The target was a recombinase family protein from Erysipelotrichales, with the sequence: MEKSKVFIYCRVSSCELRNLLDYQENTLRDLVCSINMNVVAVVKEVSNGKNSYTRGMQTLIHYISSQKIDSIAVYAQIRICIFNDLYAEFQMICDKYNVEIMTISSMKELYSIRLF

The starting design was a 93-residue minibinder, with the sequence: NEEEEDEDLTEEEKKAKKKLFEIAEEMMYVADLAEAPDLSEEEIKELFAKAEEIYNKLYEIYEKYPSVLSEEEFESMADLFLGELYQNRFENQ

Predicted complex (target, then binder):
Amino acid sequence: MEKSKVFIYCRVSSCELRNLLDYQENTLRDLVCSINMNVVAVVKEVSNGKNSYTRGMQTLIHYISSQKIDSIAVYAQIRICIFNDLYAEFQMICDKYNVEIMTISSMKELYSIRLF
Amino acid sequence: NEEEEDEDLTEEEKKAKKKLFEIAEEMMYVADLAEAPDLSEEEIKELFAKAEEIYNKLYEIYEKYPSVLSEEEFESMADLFLGELYQNRFENQ
């Protein structure tokens, strides 16, 4: 059975927080591996979140629309966007291409299910 | 960048919208800090105090300018922000 393909997206809002990007990536990698999925791409960027058309988000949207991935792993929904209407637009794109958005919480829930 | 296609906002409402985006930036910055693995109890206390300040700024925009920040969007933003600080940060000890 082929493992699910995961895109890890990491974002912090300011340059002085850049060291947290590695923390996000490492935490997300550990969780993705714990639920037996395969990391195929990682993007780490600094963006203030006002604009959802950053270089990193454009790369992610390309992977989604090209059907290269099955899931996106982010630390939390806020890492994609704090404005709910913009997040809903992004989620509609993901739904169109059958891509699931996973957070730390949702991956921990999946890990618990797999243990039982 | 921040083009809004459905609104002929007053100048006062345009200023409020600009302030809303600044508040959102503050929210995301505080949420980033809350992810850090090595926060002291004093640093956590300062983050929650800042979060309360940010929440009050957001509420003021909603209260004074509901055409800029609807009740639904205010509640959604506040819930997402506070949920990030309280639930995800402390569940990952």

The site on the target had a polar region around Arg11, Ser13, Gln24 and Arg79, bordered by Leu17 and Tyr23, and a hydrophobic patch formed by Ile78, Ile82 and Phe83. The binder's first helix crossed both, placing Asp32 and Glu35 against target Arg79, while its third helix helped cover the hydrophobic patch. All structures and binding outcomes described here were computed, and none came from an experiment. Each variant was made by mutating the template, meaning the best binder design up to that point.

Changing glutamate 52 to aspartate left predicted affinity about the same. The position lay on the binder's second helix, where neither acid made lasting contact with the target, so the shorter side chain presumably had nothing to disturb. The starting design remained the template.

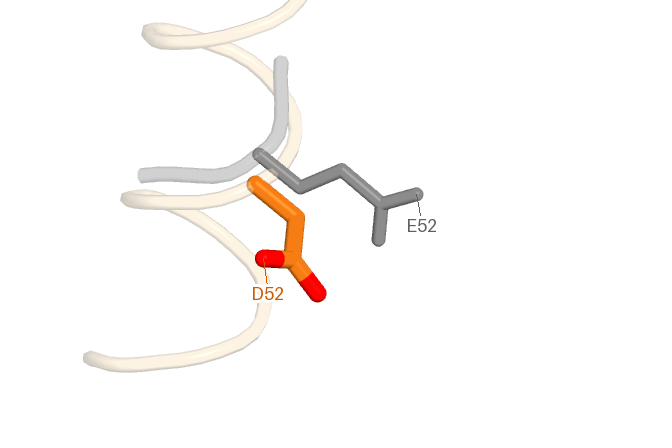
Glutamate 52 to aspartate, with the old side chain gray and the new one orange; target residues, blue in close-ups, are too distant to appear here. Only one of the repeated predictions is pictured each time, with dashes for its possible hydrogen bonds; the text goes by what most predictions agree on, which may be fewer bonds.

A variant combining aspartate 32 to phenylalanine, proline 37 to tyrosine and glutamate 84 to methionine was strongly disfavored by the calculation. It could not be placed reliably on the target. Asp32 had hydrogen-bonded to target Ser13 and formed a salt bridge with target Arg79. Phenylalanine can do neither, which makes it a likely cause, although replacing Pro37 and Glu84 also altered the partners of target Tyr23 and Ile78.

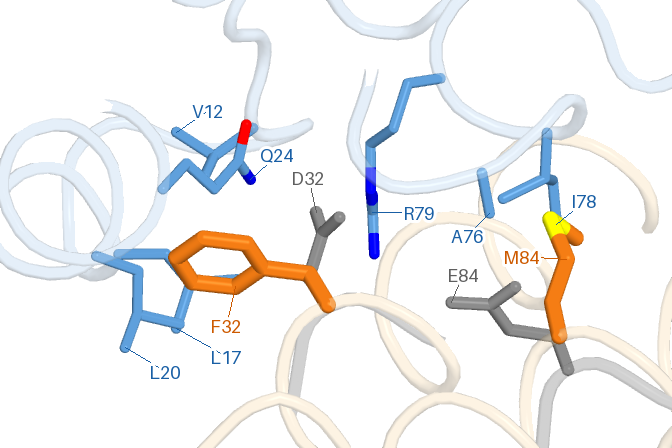
Aspartate 32 to phenylalanine and glutamate 84 to methionine, overlaid on the template's pose near target Val12, Leu17, Ile78 and Arg79.

With methionine 28 to glutamine, alanine 36 to isoleucine and glutamate 91 to leucine, predicted affinity rose. Gln28 kept methionine's contact with target Ile78 and added a hydrogen bond to target Arg11. In the loop after the first helix, Ile36 packed against target Leu20, which alanine had only grazed. Leu91 lay against target Lys108, and binder Leu33 now met target Leu17. The gain could not be assigned to one mutation, and all three entered the new template.

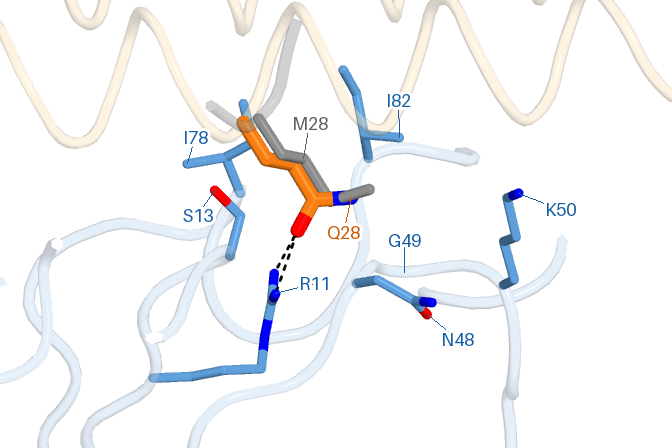
Methionine 28 to glutamine, among target Arg11, Ser13, Gly49 and Ile78.

Glutamine 28 to aspartate, glutamate 35 to tyrosine and leucine 91 to phenylalanine together gave a poorer predicted binder. Asp28 formed salt bridges with target Arg11 and Arg79, and Phe91 still touched target Lys108. Tyr35, however, lacked glutamate's hydrogen bond to target Gln24 and salt bridge to Arg79, and binder Met77 and Leu80 lost contact with target Ile82. The new charge pairs apparently did not repay these losses.

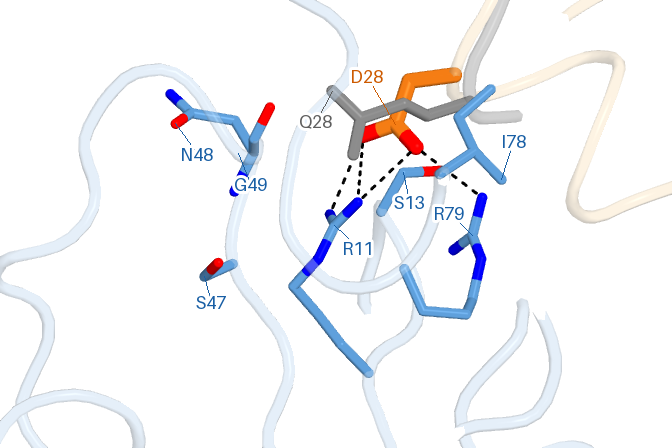
Glutamine 28 to aspartate, beside target Arg11, Ser13 and Arg79.

The calculation was indifferent to serine 67 to asparagine paired with leucine 91 to glutamate, and the template was kept. Loop position 67 had no lasting partner on the target, while the restored Glu91 exchanged packing on target Lys108 for a salt bridge. This suggested that the earlier gain owed more to positions 28 and 36 than to Leu91.

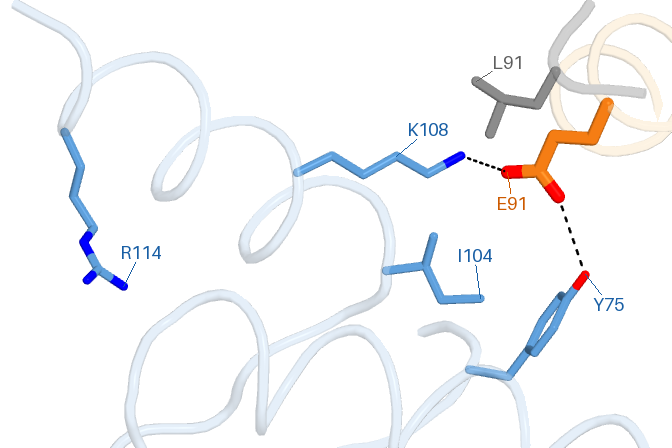
Leucine 91 to glutamate, near target Ile104 and Lys108.

Predicted affinity fell sharply with glutamate 22 to arginine, alanine 24 to glycine and aspartate 32 to histidine, and no dependable complex was modelled. Glu22 had lain outside the interface, but Ala24 had rested on target Phe83, and glycine tends to weaken a helix. Histidine also removed the negative charge facing target Arg79. Either change could have contributed.

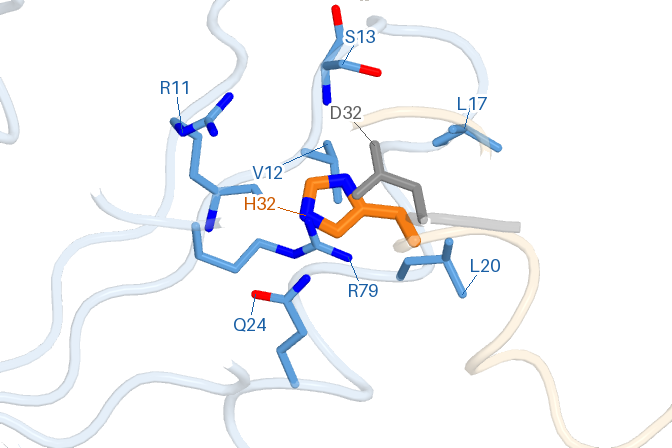
Aspartate 32 to histidine, overlaid on the template's pose near target Val12, Ser13 and Arg79.

Glutamate 25 to aspartate, glutamate 84 to serine and leucine 91 to valine were together expected neither to help nor to hurt. Asp25 gained a salt bridge to target Lys50, while Ser84 gave up the one Glu84 had made to target Arg79 in the template. Val91 touched target Ile104, as did binder Gln87. Gains and losses may have cancelled, and the mutations were not carried forward.

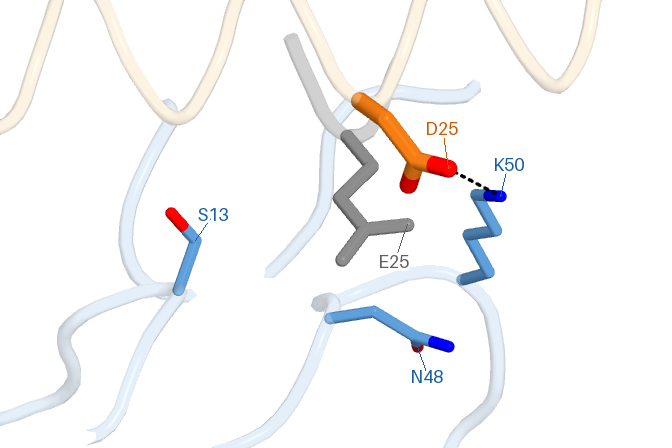
Glutamate 25 to aspartate, with target Ser13, Asn48 and Lys50.

A much poorer predicted binder resulted from glutamate 22 to lysine, leucine 33 to isoleucine and glutamate 35 to arginine. Its position on the target was uncertain. Glu35 had paired with target Arg79, so reversing its charge plausibly turned attraction into repulsion. Isoleucine, branched close to the backbone, may also have fitted target Leu17 less well than Leu33 did.

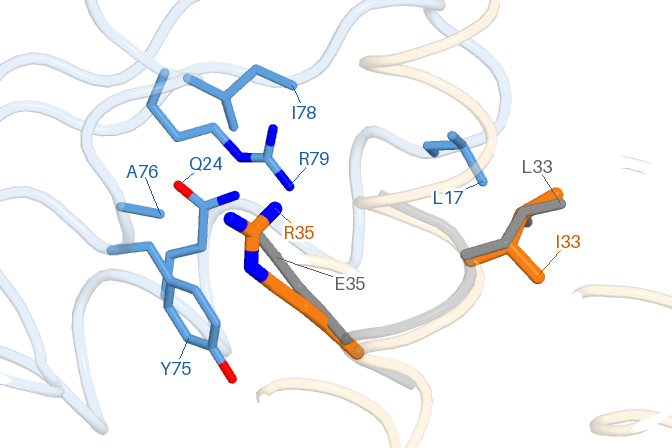
Glutamate 35 to arginine and leucine 33 to isoleucine, overlaid on the template's pose near target Leu17, Gln24, Tyr75 and Arg79.

Serine 76 to glycine with glutamate 84 to phenylalanine was favored by the calculation. On the third helix, Phe84 traded a salt bridge to target Arg79 for packing against target Tyr75, Ala76 and Ile78, a largely nonpolar surface suited to an aromatic ring. Gly76 retained little of serine's contact with target Asn84. The ring offered the more obvious explanation, but neither mutation was tested alone. This variant became the template.

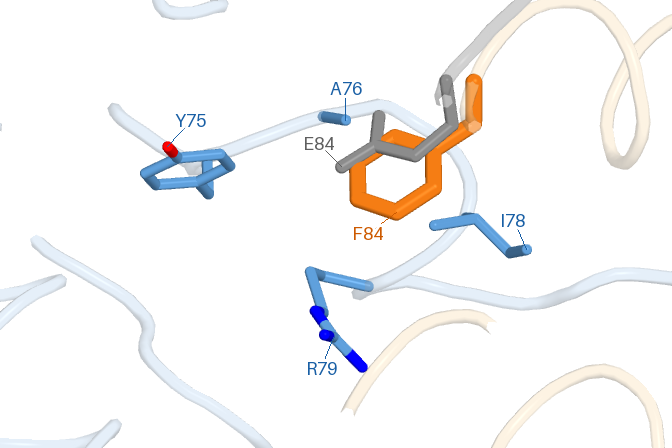
Glutamate 84 to phenylalanine, beside target Tyr75, Ala76, Ile78 and Arg79.

Glutamate 35 to lysine and leucine 80 to alanine were together expected to hurt greatly, and they yielded no trustworthy binding geometry. Lysine put a positive charge where target Arg79 had found an acid, and alanine was probably too small to cover target Gln77, Ile78 and Ile82 as Leu80 had. Both the polar and hydrophobic regions may therefore have suffered.

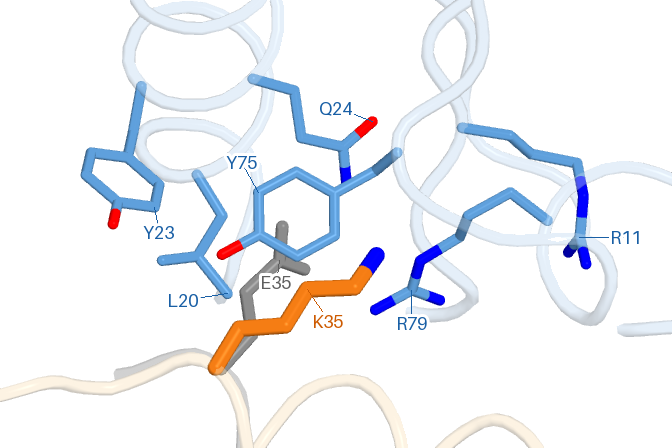
Glutamate 35 to lysine, overlaid on the template's pose near target Tyr23, Gln24, Tyr75 and Arg79.

The calculation strongly disfavored glutamine 28 to leucine combined with aspartate 32 to glutamine. The new contacts could not be modelled with confidence. Leucine's side chain could not replace Gln28's hydrogen bonds to target Arg11 and the backbone of target Ile78. Glutamine at 32, although polar, lacked the charge for a salt bridge with target Arg79.

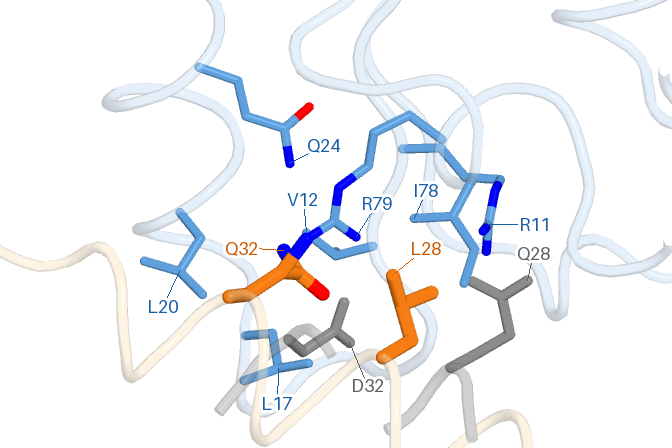
Aspartate 32 to glutamine and glutamine 28 to leucine, with target Arg11, Val12, Ile78 and Arg79.

On changing glycine 76 to serine, glutamine 87 to glutamate and asparagine 88 to aspartate, predicted affinity fell. The local contacts did not explain why: Ser76 regained target Asn84, Glu87 kept a hydrogen bond to target Ser105, and position 88 still only brushed target Tyr75. Losses elsewhere, including that of binder Phe84's contact with target Ile78, suggested a small shift in the fit.

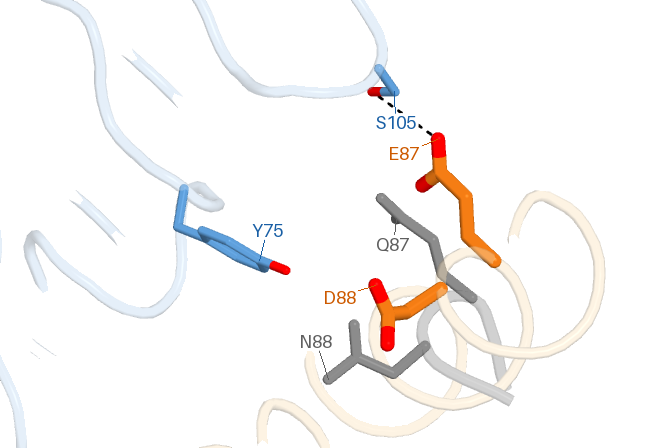
Glutamine 87 to glutamate and asparagine 88 to aspartate, near target Tyr75 and Ser105.

Alanine 24 to methionine with glutamine 28 to glutamate made a far poorer predicted binder. Met24 reached target Ile82 as well as Phe83, and Glu28 formed a salt bridge with target Arg11. Yet binder Leu20 and Glu73 came away from target Phe83, and binder Tyr29 from target Ser14, perhaps displaced by the bulkier methionine. As with Asp28, an acid paired with target Arg11 did not ensure a gain.

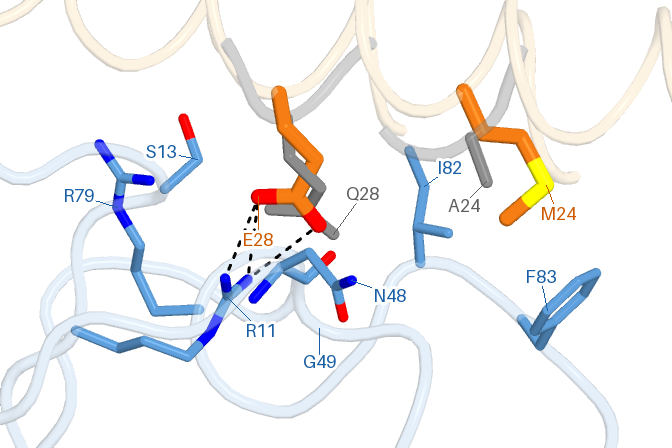
Glutamine 28 to glutamate and alanine 24 to methionine, with target Arg11, Ser13, Ile82 and Phe83.

Leucine 20 to proline and isoleucine 36 to alanine lowered predicted affinity steeply, leaving the binder without a reliable placement. Binder Leu20 had rested on target Phe83, and proline, which cannot donate a backbone hydrogen bond, probably distorted the first helix. Alanine at 36 also removed the bulk that had reached the target's own Leu20.

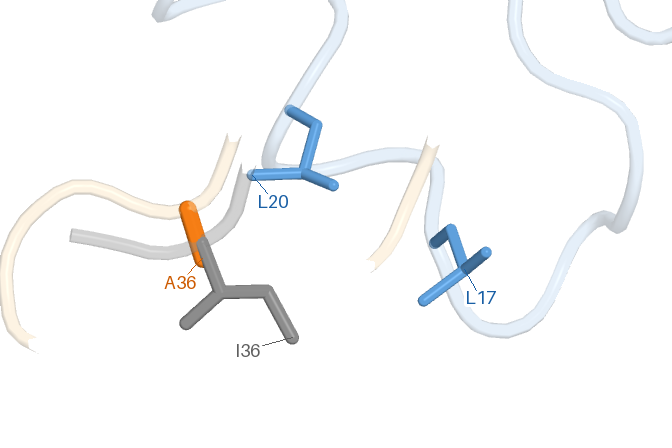
Isoleucine 36 to alanine, beside target Leu17 and Leu20.

The combination of phenylalanine 21 to isoleucine, aspartate 32 to glutamate and glutamate 72 to tyrosine was expected to hurt. Ile21 still met target Phe83, and Tyr72 stayed peripheral. Unlike the earlier replacements at 32, glutamate preserved the bonds to target Ser13 and Arg79. However, binder Leu20, Met27 and Tyr29 lost contact with target Phe83, Ile82 and Ser14, respectively. The longer acid or the reshaped residue 21 may have nudged the helix.

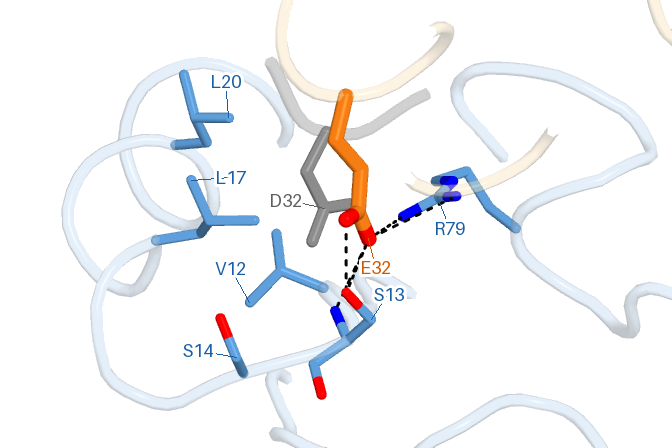
Aspartate 32 to glutamate, among target Val12, Ser13, Leu17 and Arg79.

Leucine 20 to isoleucine with alanine 31 to leucine was heavily disfavored by the calculation, which found no convincing bound arrangement. Ala31 had sat just within reach of target Ile78 and Arg79, possibly leaving no room for leucine. Altered packing between position 20 and target Phe83 could also have mattered.

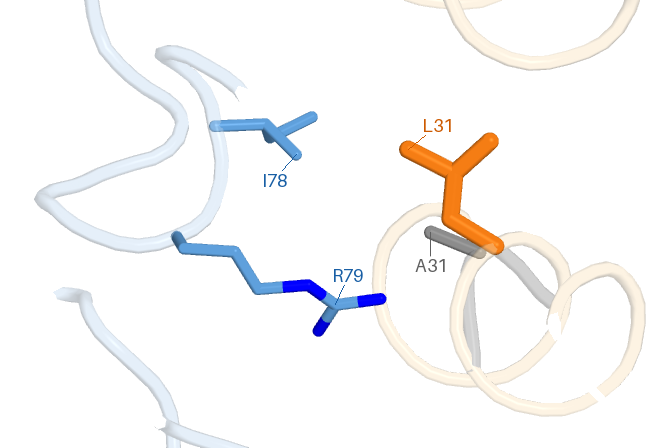
Alanine 31 to leucine, next to target Ile78 and Arg79.

A large fall in predicted affinity followed phenylalanine 81 to leucine, asparagine 88 to glycine and asparagine 92 to serine. The modelled complex was unreliable, and the old contacts explained little, since all three residues had only skimmed the target. The mutations may instead have unsettled the third helix or its packing within the binder.

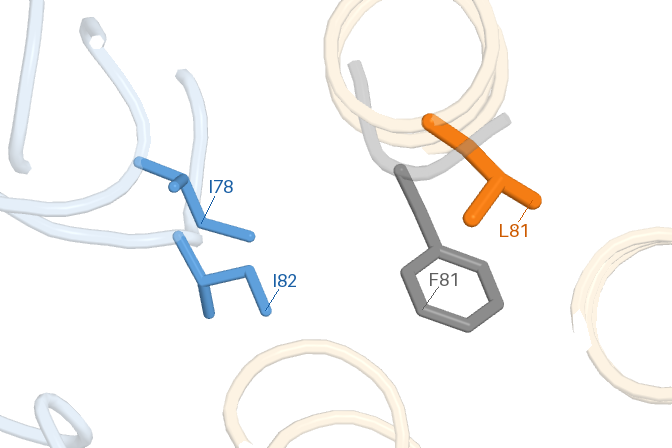
Phenylalanine 81 to leucine, near target Ile78 and Ile82.

Glutamine 87 to phenylalanine produced a far better predicted binder. The side chain gave up a hydrogen bond to target Ser105 and packed against target Ile104, suggesting that covering this nonpolar surface was worth more than the polar contact. Further away, binder Glu25 gained a salt bridge to target Lys50, while binder Tyr29 left target Leu17. Because the mutation was made alone, the gain could be credited to it, and it was kept.

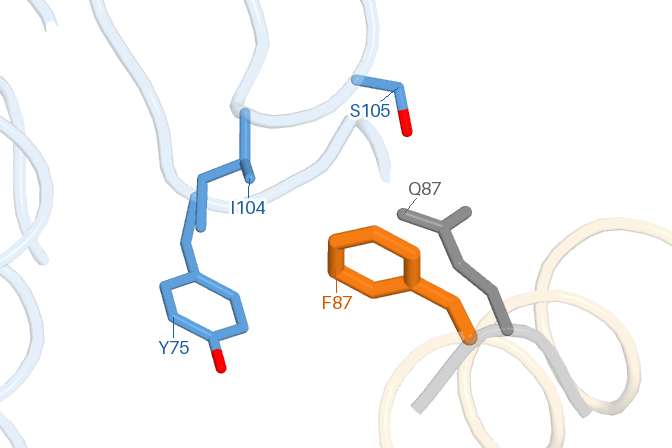
Glutamine 87 to phenylalanine, with target Tyr75, Ile104 and Ser105.

This variant was the best overall, with predicted affinity far above that of the start and a confidently modelled interface. It carried Gln28, Ile36, Gly76, Phe84, Phe87 and Leu91, in the sequence: NEEEEDEDLTEEEKKAKKKLFEIAEEMQYVADLAEIPDLSEEEIKELFAKAEEIYNKLYEIYEKYPSVLSEEEFEGMADLFLGFLYFNRFLNQ

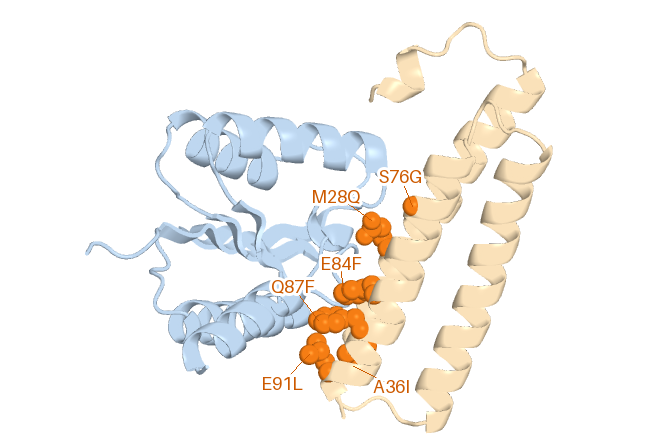
The whole final complex, with the target pale blue, the binder pale orange and the side chains that differ from the start as orange spheres.

Against this target, the predictions favored a polar center surrounded by hydrophobic packing. The center consisted of binder Asp32 and Glu35, both paired with target Arg79 and hydrogen-bonded to target Ser13 and Gln24 respectively, together with neutral Gln28 facing target Arg11. Nonpolar Leu33 and Ile36 covered target Leu17 and Leu20, while binder Phe21, Ala24, Met27, Met77 and Leu80 covered the patch around target Ile82 and Phe83. Aromatic rings extended the interface at position 84, against target Tyr75, Ala76 and Ile78, and most clearly at 87, against target Ile104. Positions 52, 67 and 91 appeared tolerant.

The predictions disfavored variants that removed either central acid, lengthened Asp32, put an acid or leucine at 28, enlarged Ala24 or Ala31, shortened Leu80, or placed proline or glycine in the first helix. Each of these changes came with others, so the individual cautions remained inferences. Overall, the calculation favored keeping the acids around target Arg79 intact and adding nonpolar contact where the target had room for it.